The binder, a nanobody, covers a surface of a glutaredoxin family protein where several loops meet parts of helices and a strand. All structures and outcomes described here are computed predictions, not experimental measurements.

Target sequence: MSAKEVKVYSTPECPWCRRVKKFLEDNGIAYQDFNVAEDSAAREDMINKSQQLAVPTILVDDEIIVGFNEALLKEKLGL

Starting binder: EVQLVESGGGLVQPGGSLRLSCAASGYTVGRLVVGWYRQAPGKGREFVAAIFGGGATSYADSVKGRFTISRDNSKNTVYLQMNSLRAEDTAVYYCAAVRAENSQYQYWGQGTQVTVSS

Modelled complex:
Amino acid sequence: MSAKEVKVYSTPECPWCRRVKKFLEDNGIAYQDFNVAEDSAAREDMINKSQQLAVPTILVDDEIIVGFNEALLKEKLGL
Amino acid sequence: EVQLVESGGGLVQPGGSLRLSCAASGYTVGRLVVGWYRQAPGKGREFVAAIFGGGATSYADSVKGRFTISRDNSKNTVYLQMNSLRAEDTAVYYCAAVRAENSQYQYWGQGTQVTVSS
Repeated sequence: MSAKEVKVYSTPECPWCRRVKKFLEDNGIAYQDFNVAEDSAAREDMINKSQQLAVPTILVDDEIIVGFNEALLKEKLGL
Repeated sequence: EVQLVESGGGLVQPGGSLRLSCAASGYTVGRLVVGWYRQAPGKGREFVAAIFGGGATSYADSVKGRFTISRDNSKNTVYLQMNSLRAEDTAVYYCAAVRAENSQYQYWGQGTQVTVSS
């Protein structure tokens, strides 16, 4: 079936960001990683979508998830 | 515990300037990502500006060129310099912050009112 598009907004020094990426990798979920400390376009995109400064922020198709909410992320990914 | 206290709001004529302050306590401001949001009556809260730990800044399109965010680590304070103010800038301005190393929780200040009116 068609895979959901997953984007992760993160910074290199963020432990929770590493945890969400490990979770996605362990579950075989492809994702794009955006470093919002260095990528101004991705940073502004994240802020526009979430209205928050928080990372990790995960976009599953068009749905924004702020923080690593494992249960919600599983639900949205069909895991 | 990070606490944020805004100040510097007030009544100003169109074309005027104000500088808002966000004093942080409980954490060094240099290790925070700090931003400003605003909310006009009957509208949703909207992003205004942010400054990241490395000094990178971002602005909403509506304020680019008129507003400047800055940080003074010695005073543990972030500023929003607002120039060329317009009536549509009227809002309660909120300071918000996340800790750079643990950014899942966003802290909010109490807000400061900015009114642009002749």

Numbering is sequential along each chain and follows no antibody scheme. At the start, binder Val33, Val98 and Gln106 gather around target Leu53. Framework residues Tyr37 and Phe47 meet target Gln51 and Ile47, while Phe52 and Ser58 of the CDR2 loop engage target Arg43. In CDR3, residues 102 to 104 lie along target Trp16, Val55 and their neighbours. Each variant is made from and compared with the best design so far, called the parent.

## Variant 1: G53I

All told, the G53I variant is predicted to bind the target more strongly. Neither glycine nor isoleucine makes a lasting target contact at this CDR2 position, so the contacts do not explain the gain. The variant becomes the parent.

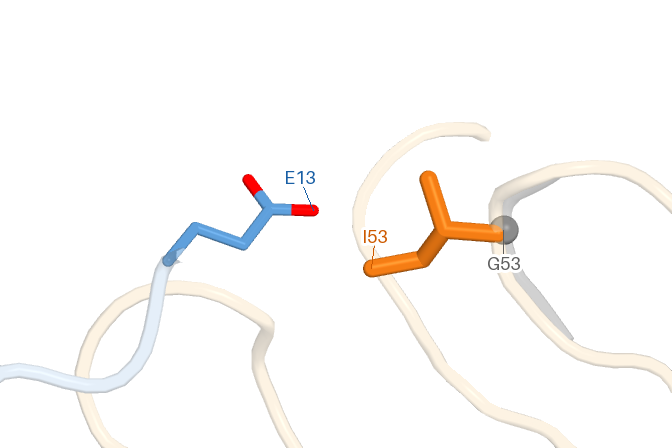
G53I near target Glu13, with the old side chain gray, the new one orange and the target's residues blue. Here and below, any dashes link polar atoms that lie close in one sampled model; the text goes by what most predictions agree on, which may be fewer bonds.

## Variant 2: S58L/S103K

Should the binder carry S58L/S103K, its predicted affinity falls sharply. In the parent, Ser58 hydrogen-bonds to target Arg43, and Ser103 to the backbone of target Val55. The variant cannot be placed reliably on the target. Larger side chains may disrupt either site, but their effects cannot be separated.

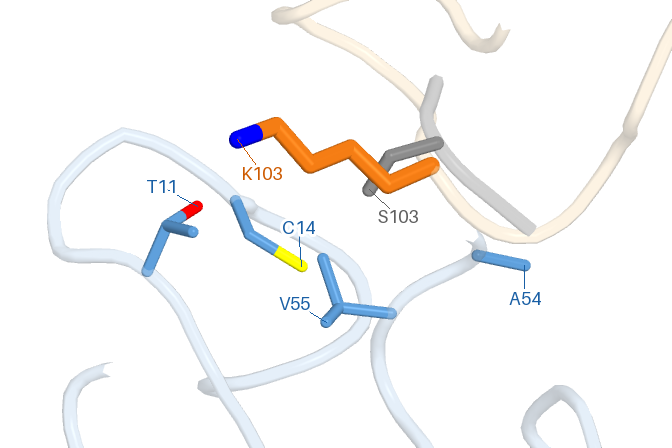
S103K laid onto the parent's pose, with target Thr11, Cys14, Ala54 and Val55.

## Variant 3: Q104G

According to the prediction, Q104G makes the binder little better or worse at holding the target. Gln104 rests against target Trp16, Pro56 and Gly67 and hydrogen-bonds to the backbones of Val55 and Phe68. Glycine only grazes the surface, and binder Ser103 loses some contact with Val55. A new contact between binder Glu101 and target Pro15 may partly compensate. The parent stays.

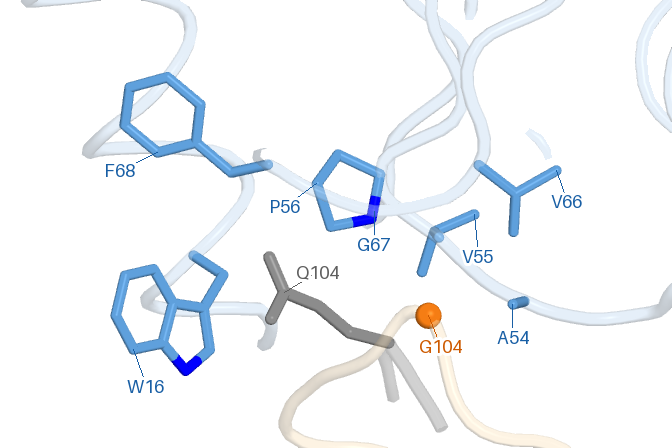
Q104G among target Trp16, Val55, Pro56, Gly67 and Phe68.

## Variant 4: F52M/S103A

Given F52M/S103A, modelled binding stays about level. Methionine lies against target Arg43 as phenylalanine does, and Ala103 keeps both the packing and the backbone-to-backbone hydrogen bond with target Val55. This suggests that neither the aromatic ring nor the serine hydroxyl is essential. Neither mutation is kept.

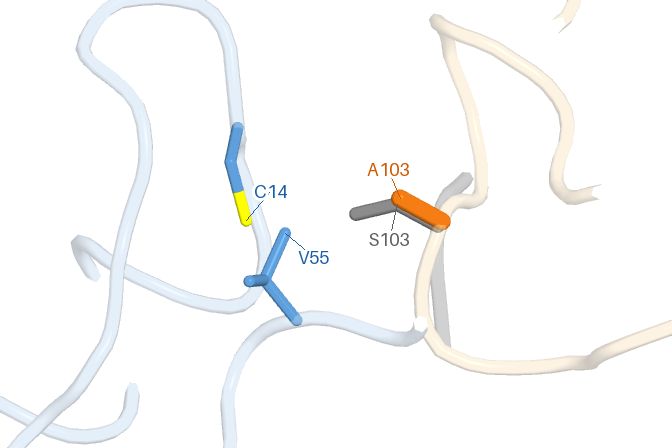
S103A beside target Cys14 and Val55.

## Variant 5: G35M/F52D/I53Y

For G35M/F52D/I53Y, binding is expected to deteriorate greatly. No dependable bound arrangement emerges. Gly35 in CDR1 just brushes target Leu53 in the parent, so methionine may lack room, while aspartate removes the broad surface that Phe52 offers target Arg43. The change at binder position 53 could also contribute.

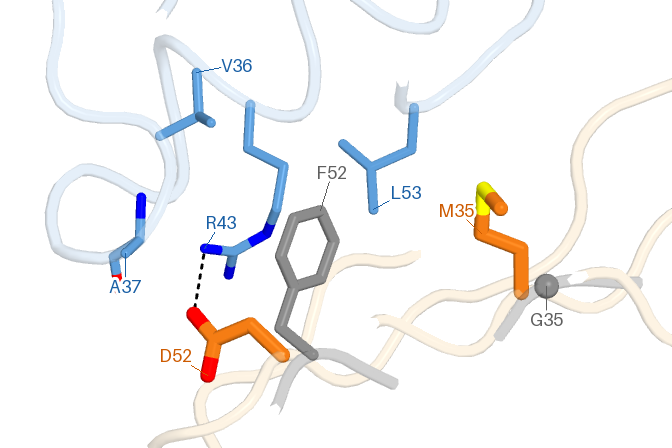
F52D and G35M with target Val36, Ala37, Arg43 and Leu53.

## Variant 6: G35Y/F52Q/A100N

The computed change in binding for G35Y/F52Q/A100N is a large decrease. The variant's position on the target is uncertain. It again adds bulk near target Leu53 and makes binder position 52 polar, besides replacing CDR3 Ala100, which skims target Glu13 and Cys14. No single mutation can be blamed.

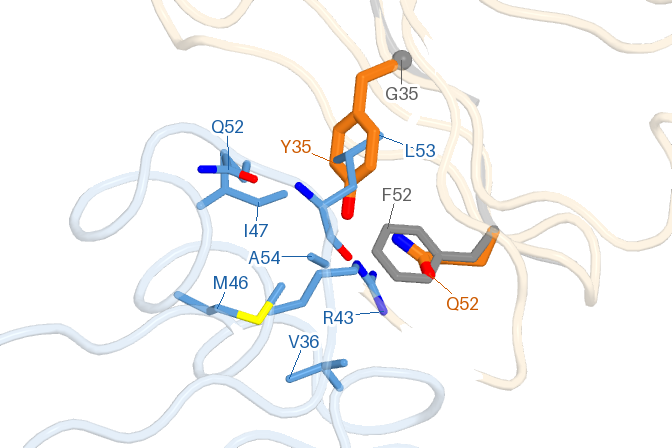
F52Q and G35Y laid onto the parent's pose, with target residues including Arg43, Ile47 and Leu53.

## Variant 7: S58K/V98F

Overall, the S58K/V98F variant is predicted to bind far more weakly. Without a trustworthy model of the complex, causes can only be inferred. Lysine would replace a hydrogen bond to target Arg43 with a like charge, and phenylalanine may overfill the space where Val98 meets target Leu53 and Ala54.

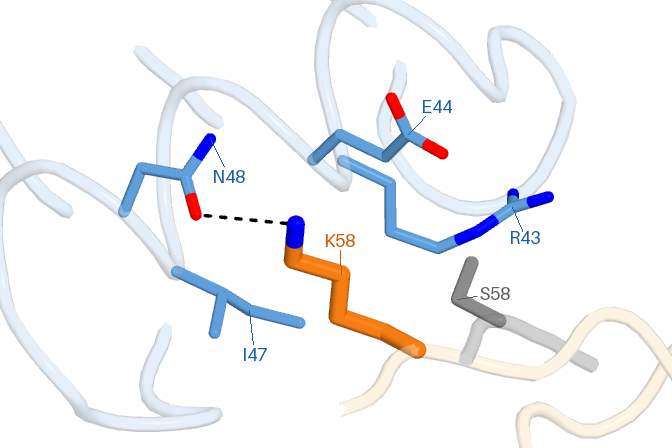
S58K with target Arg43, Glu44, Ile47 and Asn48.

## Variant 8: S58A/S103M

If the binder carries S58A/S103M, its affinity is expected to fall. Ala58 still touches target Arg43, and Met103 target Val55, but the hydrogen bonds of both serines are gone. Nonpolar contact with the same partners appears to be a poor substitute, at one site or both.

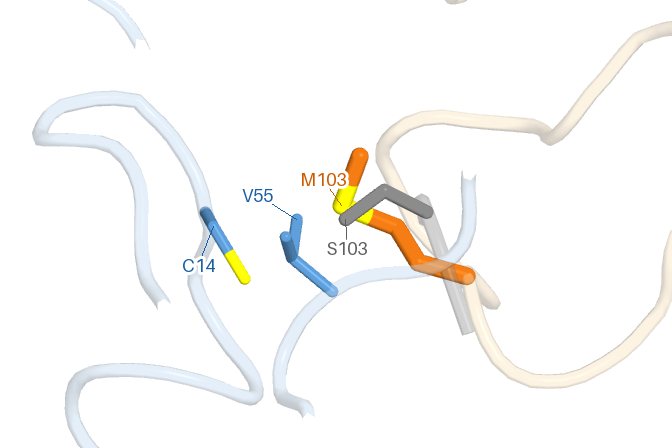
S103M beside target Cys14 and Val55.

## Variant 9: V34F/V98A/Q106A

In the prediction, V34F/V98A/Q106A makes the binder much worse at holding the target. All three parent residues border target Leu53: Val34 of CDR1 lightly, Val98 closely, and Gln106 with an additional hydrogen bond to its backbone. The variant finds no convincing fit, perhaps because enlarging one side chain and trimming two spoils the leucine's surroundings.

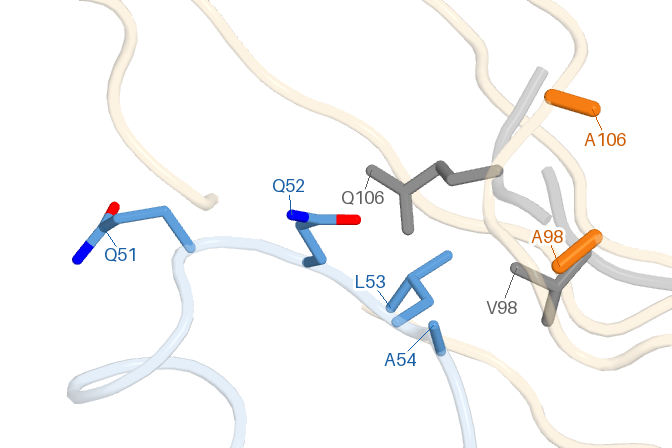
Q106A and V98A with target Gln51, Gln52, Leu53 and Ala54.

## Variant 10: G35F

With G35F, computed binding drops steeply. Glycine's faint contact with target Leu53 gives way to a complex that cannot be modelled with confidence. This mutation stands alone, and the likeliest reading is that glycine leaves space the leucine needs. Crowding would also account for the variants with methionine or tyrosine here.

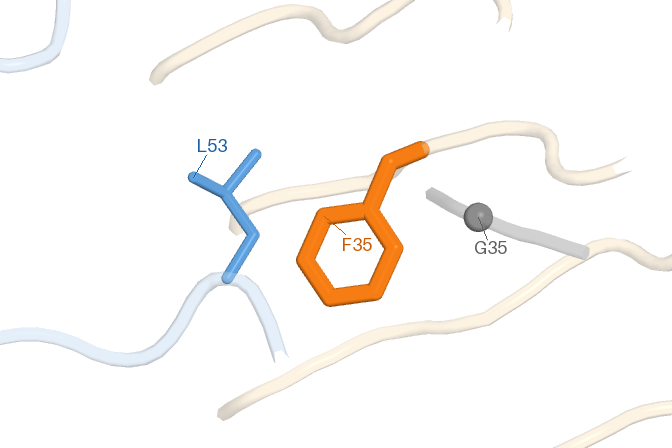
G35F beside target Leu53.

## Variant 11: R31N/F52W

For the R31N/F52W variant, predicted binding deteriorates. Arg31 in CDR1 forms a salt bridge with target Glu13, whereas asparagine has no regular partner. Trp52 keeps contact with target Arg43 and extends to Val36. The added contact evidently does not ensure a gain, and either the lost charge pair or the larger ring could be responsible.

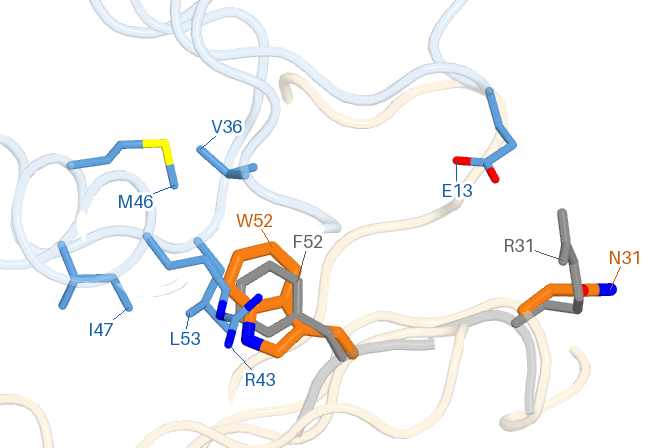
F52W and R31N with target residues including Glu13, Val36 and Arg43.

## Variant 12: A100I

The predicted change in binding for A100I is essentially none. Alanine lightly touches target Glu13 and Cys14, and isoleucine is just as loosely associated with Glu13 and Pro15. The extra hydrocarbon seems to find little to rest on, and the parent is retained.

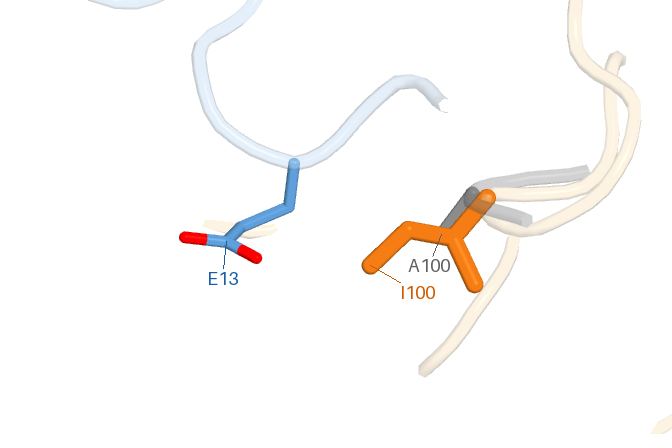
A100I beside target Glu13.

## Variant 13: I53L

On balance, the I53L variant is modelled to bind much as the parent does. Leucine just reaches target Glu13, while isoleucine has no persistent contact. Exchanging similar side chains at the rim plausibly matters little, and the binder keeps Ile53.

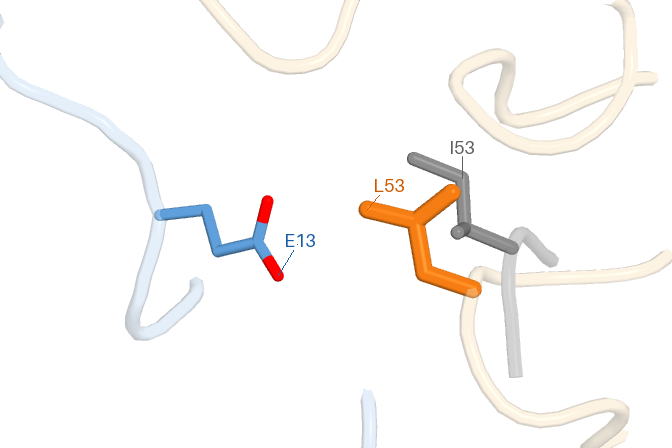
I53L near target Glu13.

## Variant 14: V98L/S103E

Should the binder carry V98L/S103E, its computed affinity falls. Leu98 still meets target Leu53 and Ala54, but the packing around that leucine shifts, with binder Ala50 joining and Gln106 withdrawing. Glu103 only grazes target Trp16 and Val55. Losing the serine's hydrogen bonds without replacement is a plausible cost, though the shifted packing may also count.

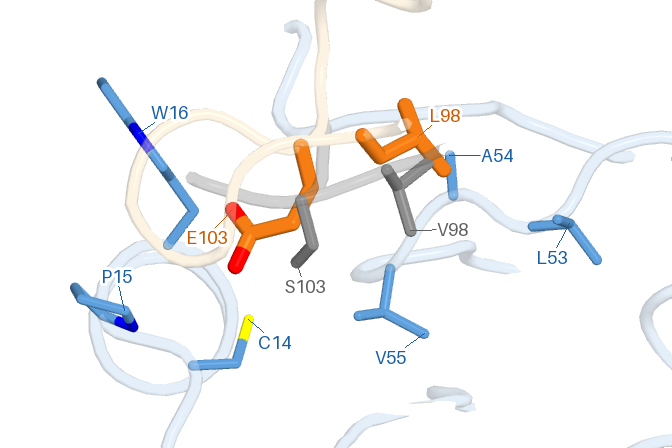
S103E and V98L with target residues including Trp16, Leu53, Ala54 and Val55.

## Variant 15: F52E

According to the prediction, F52E makes the binder worse at holding the target. Glutamate forms a salt bridge with target Arg43 and contacts Ala37. However, binder Ser58 loses its hydrogen bond to that arginine, and binder Val33 its contact with target Leu53. The charge pair apparently cannot repay these losses and the cost of shedding water.

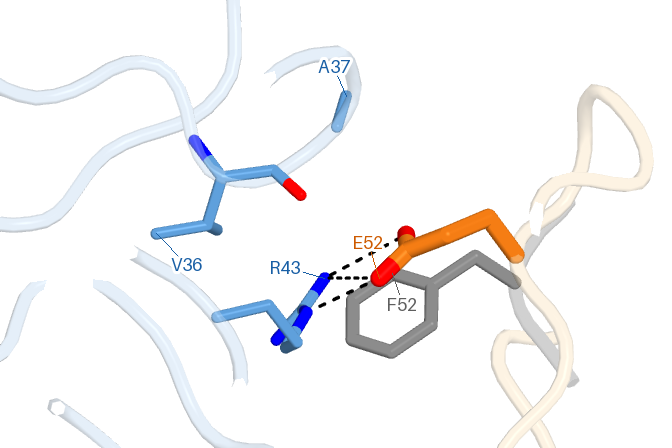
F52E with target Val36, Ala37 and Arg43.

## Variant 16: A100I/S103N/Q104G

Given A100I/S103N/Q104G, predicted binding rises. Asn103 gives up the serine's bonds to target Val55 and takes over much of the role of Gln104, lying against target Trp16, Gly67 and Phe68 and hydrogen-bonding to the Phe68 backbone. Gly104 makes only light contact. Ile100 now rests on target Glu13, the backbone of binder Glu101 bonds to Trp16, and binder Ala50 meets target Leu53.

A100I and Q104G each change little alone, so the gain probably involves asparagine, perhaps with glycine making room for it. S103N is not tested alone, however. All three pass into the new parent.

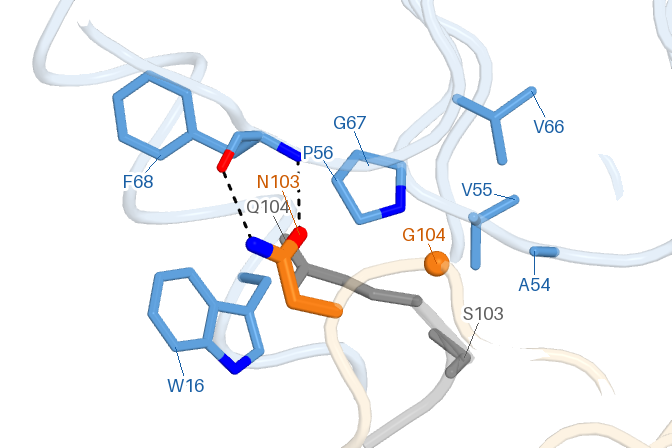
Q104G and S103N with target residues including Trp16, Val55, Gly67 and Phe68.

## Variant 17: R31T/G54N

The computed change in binding for R31T/G54N is an increase. In this parent Arg31 no longer has a stable target contact, and threonine makes none either. Asn54 in CDR2 adds a hydrogen bond to the backbone of target Ala37 where glycine has no partner, and binder Tyr37 gains contact with target Leu53. The new bond is a reasonable explanation, though neither mutation is isolated. Both are kept.

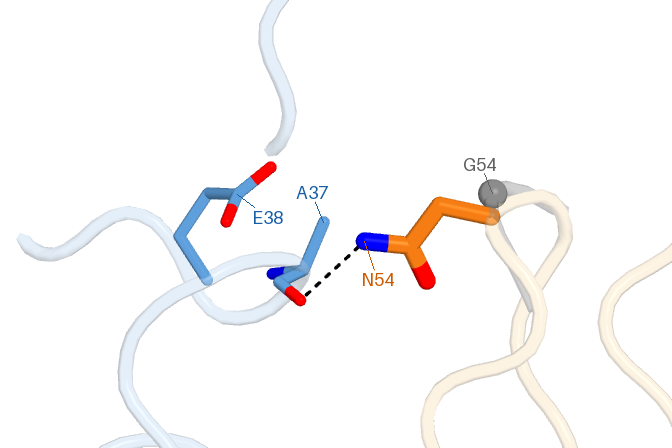
G54N beside target Ala37 and Glu38.

## The resulting interface

The best design carries R31T/G53I/G54N/A100I/S103N/Q104G and is predicted to bind far better than the starting nanobody.

Final binder: EVQLVESGGGLVQPGGSLRLSCAASGYTVGTLVVGWYRQAPGKGREFVAAIFINGATSYADSVKGRFTISRDNSKNTVYLQMNSLRAEDTAVYYCAAVRIENNGYQYWGQGTQVTVSS

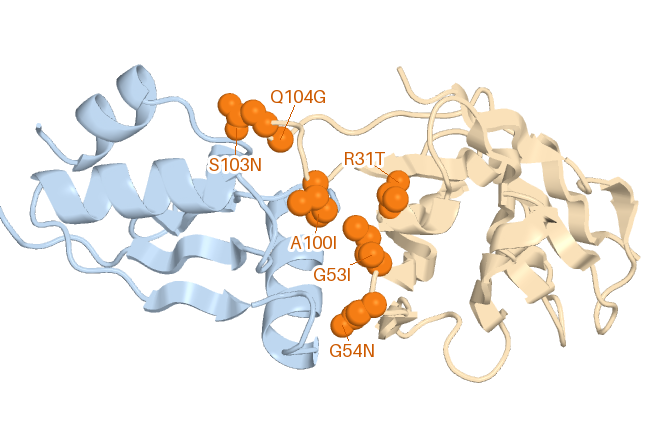
The final complex, with the target pale blue, the binder pale orange and side chains that differ from the start as orange spheres.

The predictions favor a snug, largely hydrophobic cradle for target Leu53, built from binder Val33, Tyr37, Phe47, Ala50 and Val98, with Tyr37 and Gln106 hydrogen-bonding to the backbone of that target loop. They favor glycine at binder position 35, where bulk is the clearest thing to avoid. Every variant that resizes Val98 also fares worse, though always alongside other mutations.

Around target Arg43, they favor a nonpolar side chain at binder position 52, phenylalanine or possibly methionine, over an acidic one, and a small hydrogen-bonding serine at 58, which finally engages both target Arg43 and Glu44. Nearby, isoleucine or leucine suits binder position 53, and asparagine at 54 can reach the target backbone.

Toward target Trp16 and Phe68, they favor binder Asn103 together with Gly104 and Ile100, while long or charged side chains at 103 appear only in poorer variants. Across the surface, the predicted preference is for close packing without crowding, supported by neutral polar groups that hydrogen-bond to the target's exposed backbone.